The target is the penicillinase repressor.

Target sequence: MSNADKSAAKPSQSELAILKSLWSSGRQSAREIHDAVSADLGWSYSSTRKTLDRMVDKGLLATQDVHGIRVYAAGVTKLATIAAMTRDFAARVLEINGALPVTAFTDSRLLSEDELNELQAMLDEGDDEGEAR

Starting binder sequence: SAKEEKAKLRELLSAALLIRIVMKKLEKMEPTGKVQGLLAELKEIYKWVLEEIEKQKVKVAEAKAAEAQ

The predicted pose of the binder on its target:
């Protein structure tokens, strides 16, 4: 069985908090990351360190030595992470429901009229300038 | 480039659309603890995606302005 190939490393809630700090502030030392997230997570420094090491092993973070100090950078992009989490949630909800018809998604009038218009405008505008002839 | 920034905005808008559809579906399901927990997590992600959309709109506008000069 190739169970080790679950490489779509969707972050836990705590791991996401760490990634958000790195996307916002750039690369950080373990101390800087801990200081940024400890109030929200309630973790000791050793717990933060352990989590950072696991995230590196999972491919969520990359490390670098800068002037003798180990720093961490996000190993995944913000957009890719948002897309992966969104698709995973959608799949899990569909799986739990079992018989979720596609029409439930297409008949939805939940999005505001402004949100729908904005998406349509983006699609039309994108075709105006860079369209292939 | 404006084209690249528009593609990023489209991805964010697509994610927001899917999240909203999933949230509506969850809101119609029996409000078990698992459903409520998933809904709460998804609302936080939705809020985050909306914030990123606003930032990306600015980037698109700035890229368009730079190309117009």
């Amino acid at each position: 069985m190739s169970n080790a190939d679950k490489s779509a490393a969707k972050p836990s809630q705590s791991e996401l908090a760490i990634l958000k700090s790195l996307w916002s502030s750039g690369r950080q030392s373990a101390r800087e990351i801990h200081d940024a997230v400890s109030a929200d997570l309630g973790w000791s420094y050793s717990s933060t360190r352990k989590t950072l090491d696991r995230m590196v092993d999972k491919g969520l973070l990359a490390t670098q030595d800068v002037h003798g100090i180990r720093v961490y950078a996000a190993g995944v992009t913000k957009l890719a992470t948002i897309a992966a989490m969104t698709r995973d949630f959608a799949a899990r909800v569909l799986e739990i429901n079992g018989a979720l018809p596609v029409t439930a998604f297409t008949d939805s009038r939940l999005l505001s009229e402004d949100e729908l218009n904005e998406l349509q405008a983006m699609l039309d505008e994108g075709d105006d300038e860079g369209e292939a002839r | 480039s404006a084209k690249e920034e528009k593609a990023k905005l489209r991805e964010l808008l697509s994610a927001a659309l899917l999240i909203r559809i999933v949230m509506k579906k969850l809101e119609k399901m029996e409000p078990t603890g698992k459903v409520q927990g998933l809904l709460a997590e998804l609302k936080e992600i939705y809020k985050w995606v909306l914030e990123e959309i606003e930032k990306q709109k600015v980037k698109v506008a700035e890229a368009k302005a730079a190309e117009a000069q």

All structures and binding outcomes described here are computed predictions rather than measurements.

The first candidate carries L26W, in helix 1 of the binder, where the leucine rests against target V93. Modeling suggests that, with this edit, the binder loses affinity for the target. No reliable placement of the binder emerges, so there are no new contacts to inspect. The indole ring may be too large for the space that leucine fills. The starting design remains the running best.

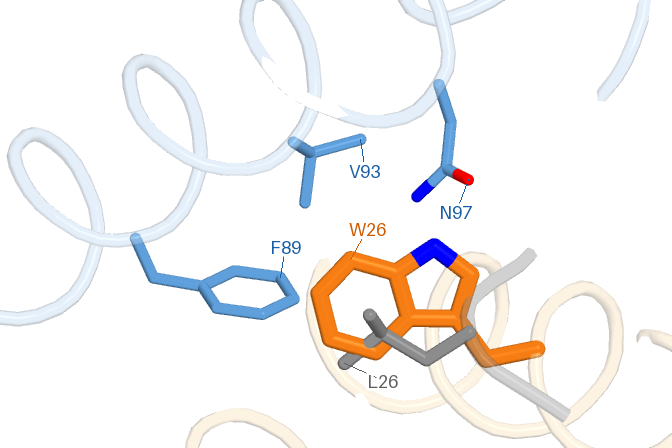
Binder edit L26W, with the old side chain in gray, the new one in orange, and target F89, V93 and N97 in blue. Each close-up shows one of several predicted models, with close polar atoms joined by dashes; the text counts only contacts that most of the models share.

In binder helix 2, L38K replaces a leucine that lies against target F89. If we introduce this edit, what we see is looser predicted binding, and the leucine stays. The model cannot settle on a trustworthy complex. A plausible reason is that a charged side chain is costly to bury against an aromatic ring that suits a hydrophobic partner.

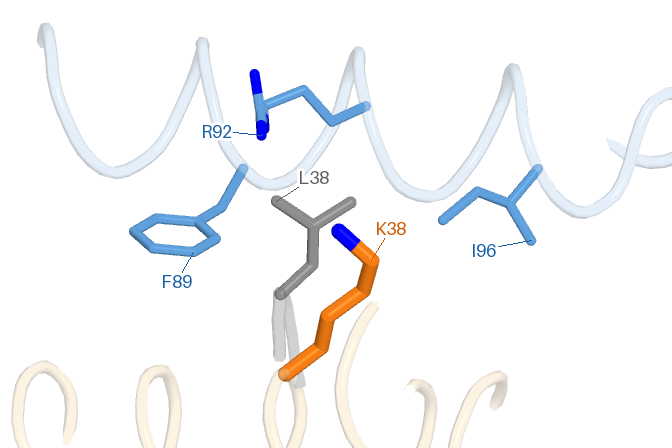
Binder edit L38K beside target F89, R92 and I96.

K24R exchanges one positive side chain for another in binder helix 1, where the lysine touches target L110. This variant behaves in the model as a binder equivalent to the running best, and it is not adopted. The arginine finds no consistent partner. The binder shifts, bringing its E11 against target L79 and its K55 close to the like-charged target K78. These small gains and costs may cancel.

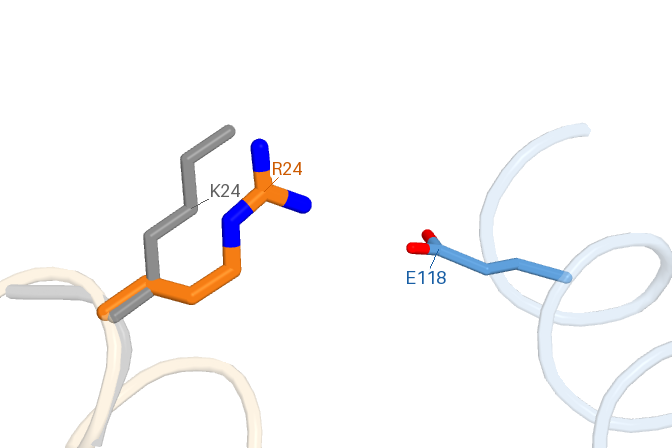
Binder edit K24R with target E118, the old binder laid onto the new pose.

At the same position, K24S removes both the charge and the long chain that reaches target L110. With the running best as reference, predicted affinity is maintained, so the starting design holds its place. Serine only grazes L110, which suggests that the lysine's contact contributes little.

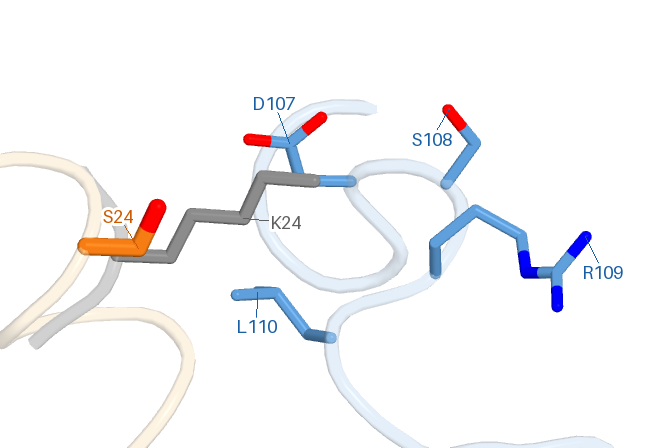
Binder edit K24S near target D107, S108, R109 and L110.

W48F puts a smaller aromatic ring in binder helix 2, where the tryptophan nestles among target L16, K20, W23, K78 and I82. Modeling suggests that the binder gives up affinity upon this edit, which is set aside. The resulting complex is too uncertain to read. Tryptophan bridges residues far apart in the target's sequence, and phenylalanine probably has too little surface to do the same.

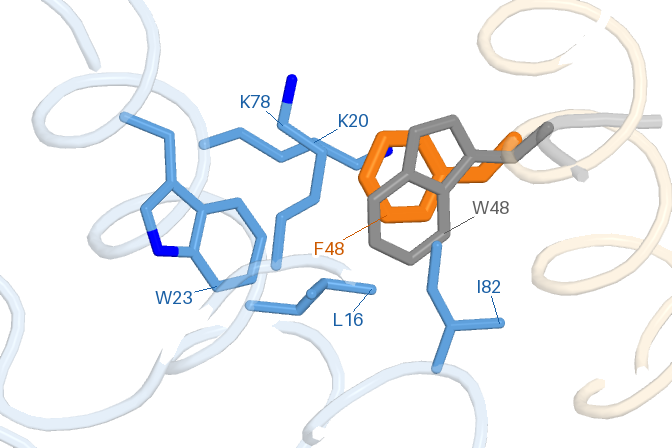
Binder edit W48F among target L16, K20, W23, K78 and I82.

E41D shortens a glutamate in binder helix 2 that leans on target F89, while preserving its charge. If we make this change, the prediction is looser binding, so glutamate is retained. No dependable bound arrangement is found. Because the charge is the same, the cost may come from aspartate's shorter reach or from its weaker tendency to form a helix.

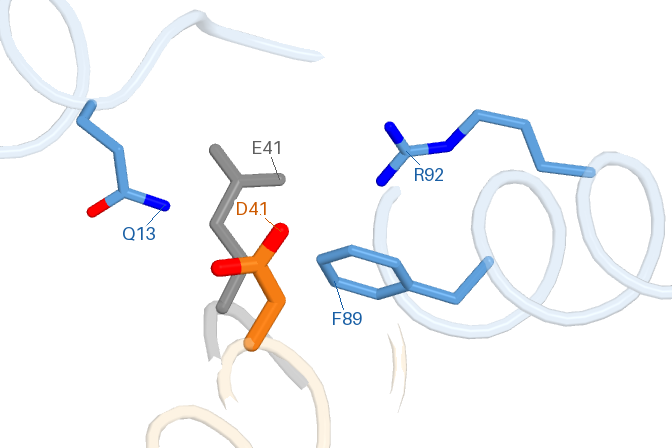
Binder edit E41D with target Q13, F89 and R92.

V49F enlarges a valine in binder helix 2 that meets target I82. The variant behaves as a compromised binder in the prediction and is dropped. Its position on the target is unresolved, but crowding is a reasonable guess: a site that accommodates a small hydrophobic group need not have room for a rigid ring.

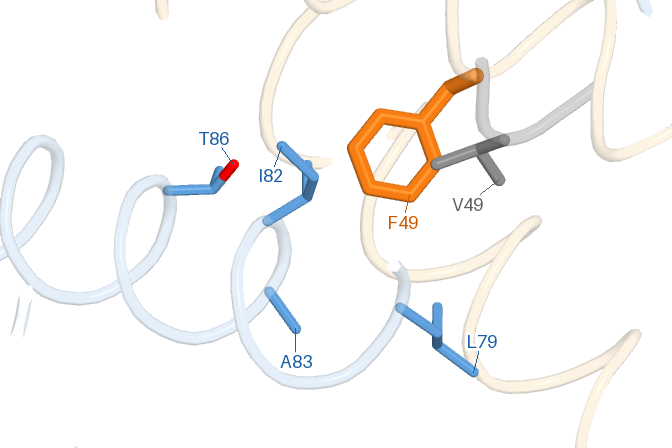
Binder edit V49F facing target L79, I82, A83 and T86.

V22N places a polar amide in binder helix 1, where the valine contacts target A90 and V93. Following this edit, the computed affinity increases relative to the running best. The asparagine lies against V93, and the binder settles into a different position. No new hydrogen bond is evident, and the contacts alone do not explain the gain, though the repositioning may improve the overall fit. The V22N design becomes the running best, and the edit is carried forward.

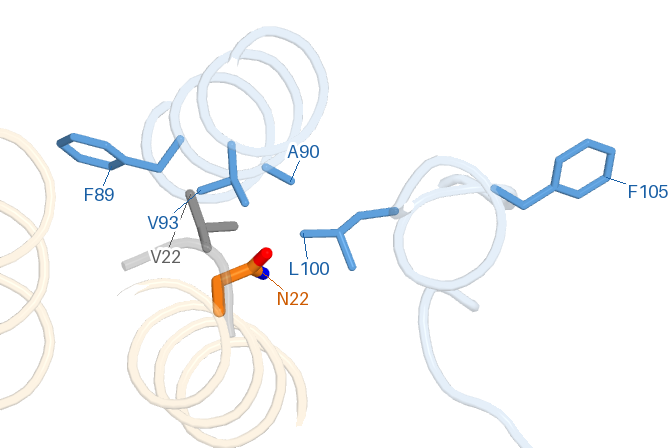
Binder edit V22N surrounded by target F89, A90, V93, L100 and F105.

On that background, K25W replaces a lysine in binder helix 1 that lies along target L100. Modeling suggests that the binder loses affinity, and the edit is not kept. The tryptophan reaches target A104 and L110 instead. As the binder moves, its K24 picks up target L111, while its K34 loses target I96. The bulky ring appears to make its own contacts at the expense of the fit elsewhere.

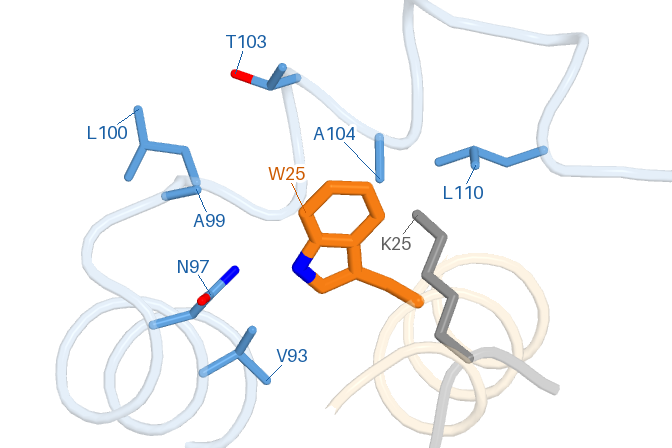
Binder edit K25W with nearby target residues including L100, A104 and L110.

K8Q removes a positive charge near the start of binder helix 1, where the lysine touches target L79. If we introduce it, we see weaker modelled binding, and the running best is unchanged. Glutamine still touches L79, although the binder shifts. The contacts offer no clear explanation; the lost charge may matter in a way they do not reveal.

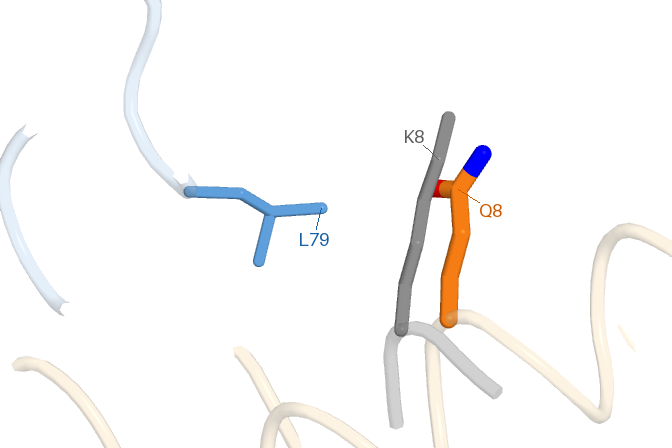
Binder edit K8Q next to target L79.

L26I swaps the binder's helix 1 leucine, still against target V93, for its isomer. This candidate behaves as a poorer binder in the model and is left behind. Isoleucine keeps the V93 contact, but the binder moves, separating its loop residue M29 from target N97 and its K34 from target I96. Isoleucine branches closer to the backbone, and that difference in shape may be enough to disturb the neighboring packing.

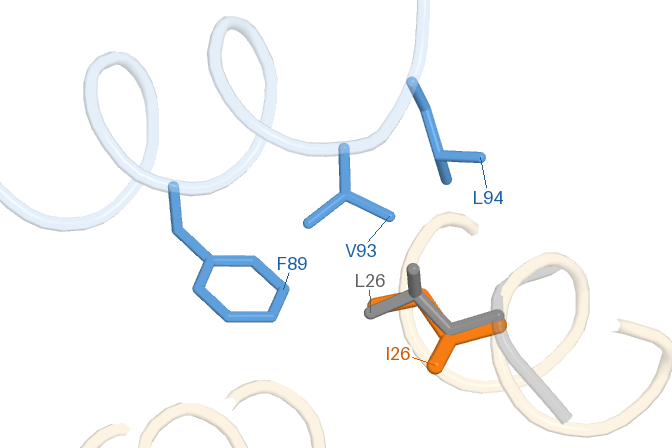
Binder edit L26I with target F89, V93 and L94, the old binder laid onto the new pose.

K25R keeps a long, positive side chain where the binder's helix 1 lysine meets target L100. Predicted affinity holds level with the running best, so lysine stays. The arginine lies against target V93 as the binder adjusts its position. Taken with K25W, this suggests that the site accepts a flexible, charged chain more readily than a broad, rigid ring.

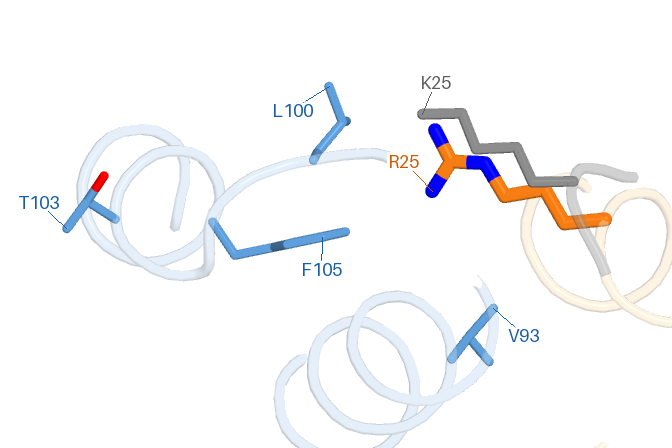
Binder edit K25R near target V93, L100, T103 and F105.

K64N sits toward the end of binder helix 2, where the lysine has no persistent target contact in the running best. Modeling suggests that the binder retains its affinity, and the edit is not taken up. Asparagine finds no lasting partner either, so this position probably lies outside the working interface.

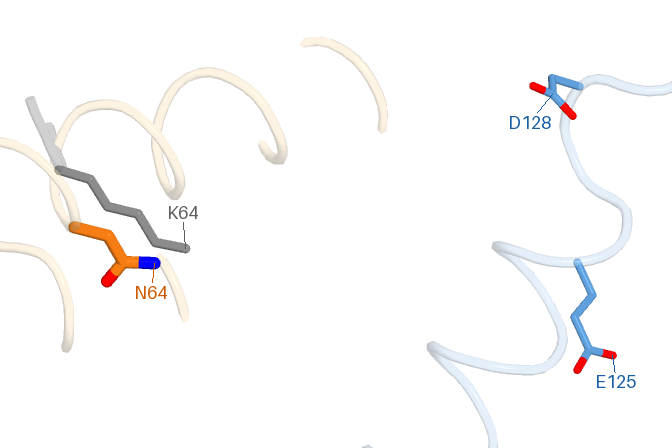
Binder edit K64N with target E125 and D128.

L38W enlarges the leucine in binder helix 2 that now sits among target F89, R92, V93 and I96. If we introduce this edit, what we see is much looser predicted binding, and it is discarded. The model gives no credible docked arrangement. Since lysine also fares poorly here, the site seems to need both hydrophobic character and a size close to that of leucine.

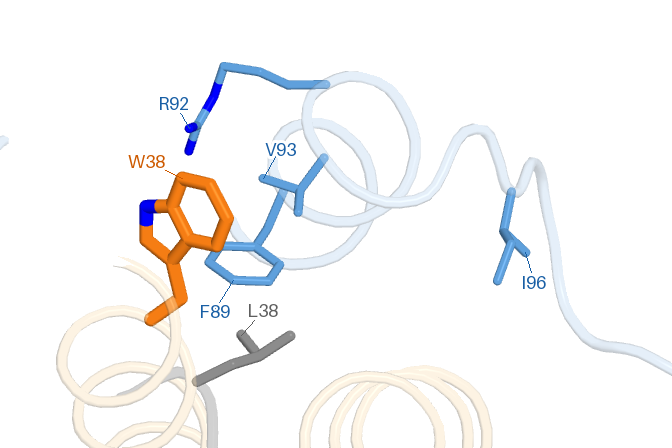
Binder edit L38W among target F89, R92, V93 and I96.

W48L puts an aliphatic side chain in place of the binder's helix 2 tryptophan, which still contacts target L16, K20, W23, K78 and I82. The variant behaves as a severely compromised binder in the prediction, so tryptophan remains. Its contacts cannot be assigned with any confidence. As with phenylalanine, the likely lesson is that hydrophobicity alone cannot replace the broad surface of the indole.

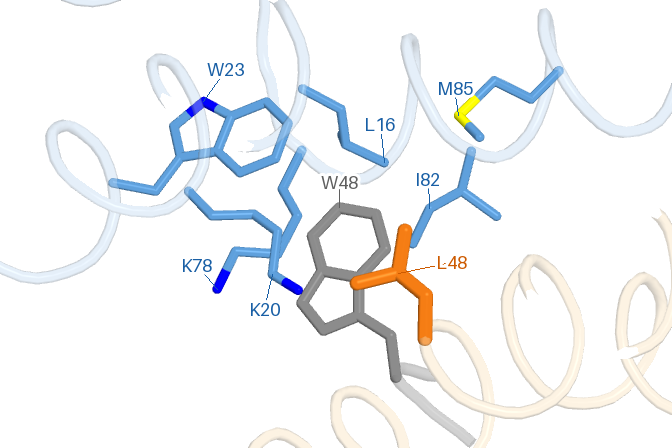
Binder edit W48L with target L16, K20, W23, K78, I82 and M85.

L26S puts a small polar residue where the binder's helix 1 leucine meets target V93. Following this edit, computed affinity decreases against the running best, which stands. Serine hardly reaches V93, so lost hydrophobic packing is the probable cause. Larger, differently branched and smaller replacements all fall short here, pointing to a preference for leucine's particular shape.

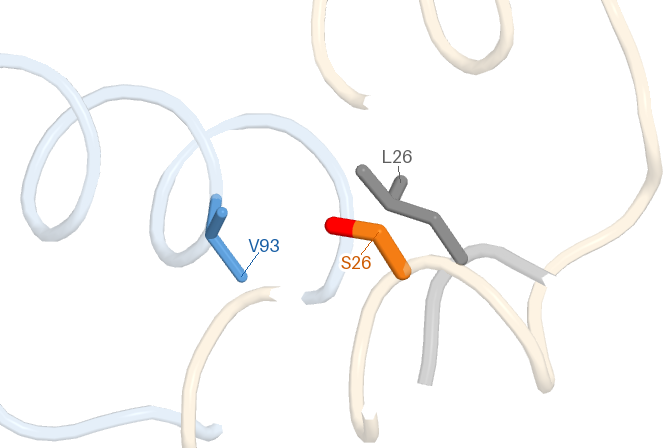
Binder edit L26S opposite target V93.

L42G removes the side chain of a leucine in binder helix 2 that presses on target F89. Modeling suggests that, upon this edit, the binder gains a great deal of affinity. Glycine only brushes F89, and the binder shifts so that its E41 and I45 also leave that ring. In exchange, binder K6 forms a salt bridge with target D127, binder A15 meets target T86, and binder L18 meets target A90. Glycine usually destabilizes a helix, but here the removal of bulk may let helix 1 seat more closely. The edit is kept, and this candidate becomes the running best.

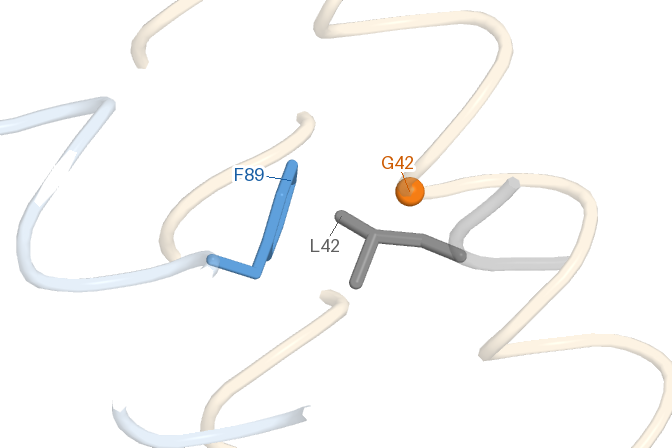
Binder edit L42G beside target F89.

The best design overall carries V22N and L42G. It is predicted to bind far better than the starting design, and its interface is modelled with confidence.

Final binder sequence: SAKEEKAKLRELLSAALLIRINMKKLEKMEPTGKVQGLLAEGKEIYKWVLEEIEKQKVKVAEAKAAEAQ

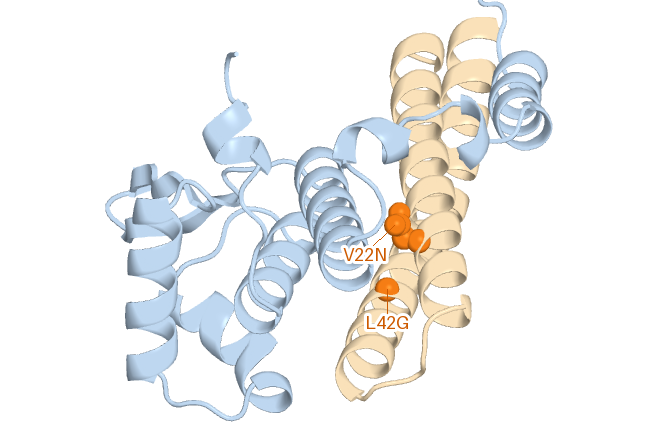
The whole final complex, with the target in pale blue, the binder in pale orange, and the edited positions V22N and L42G as orange spheres.

Against this target, the predictions favor a largely hydrophobic face spread over two binder helices. On helix 2, they favor tryptophan at position 48, spanning target L16, K20, W23, K78 and I82, with a compact valine at 49 against I82. Leucine is preferred at binder positions 26 and 38, around target F89 and V93. Near that same patch, the favored binder residues are asparagine at 22 and glycine at 42, although the glycine is tested only with the asparagine present. Target F89 seems to need room as well as partners.

Charged side chains complete the modelled interface. Binder E41, where glutamate is favored over aspartate, pairs with target R92. Binder K6, R20 and E52 form salt bridges with target D127, E115 and K78, respectively, though no edit tests them individually. Lysine is favored over glutamine at binder position 8, either lysine or arginine serves at 25, and positions 24 and 64 tolerate the replacements tried.

The predictions argue against shrinking binder W48, placing large aromatic rings at 25, 26, 38 or 49, putting a positive charge at 38, and shortening or rebranching the leucine at 26. They favor side chains that fit the available space and let both helices settle onto the target.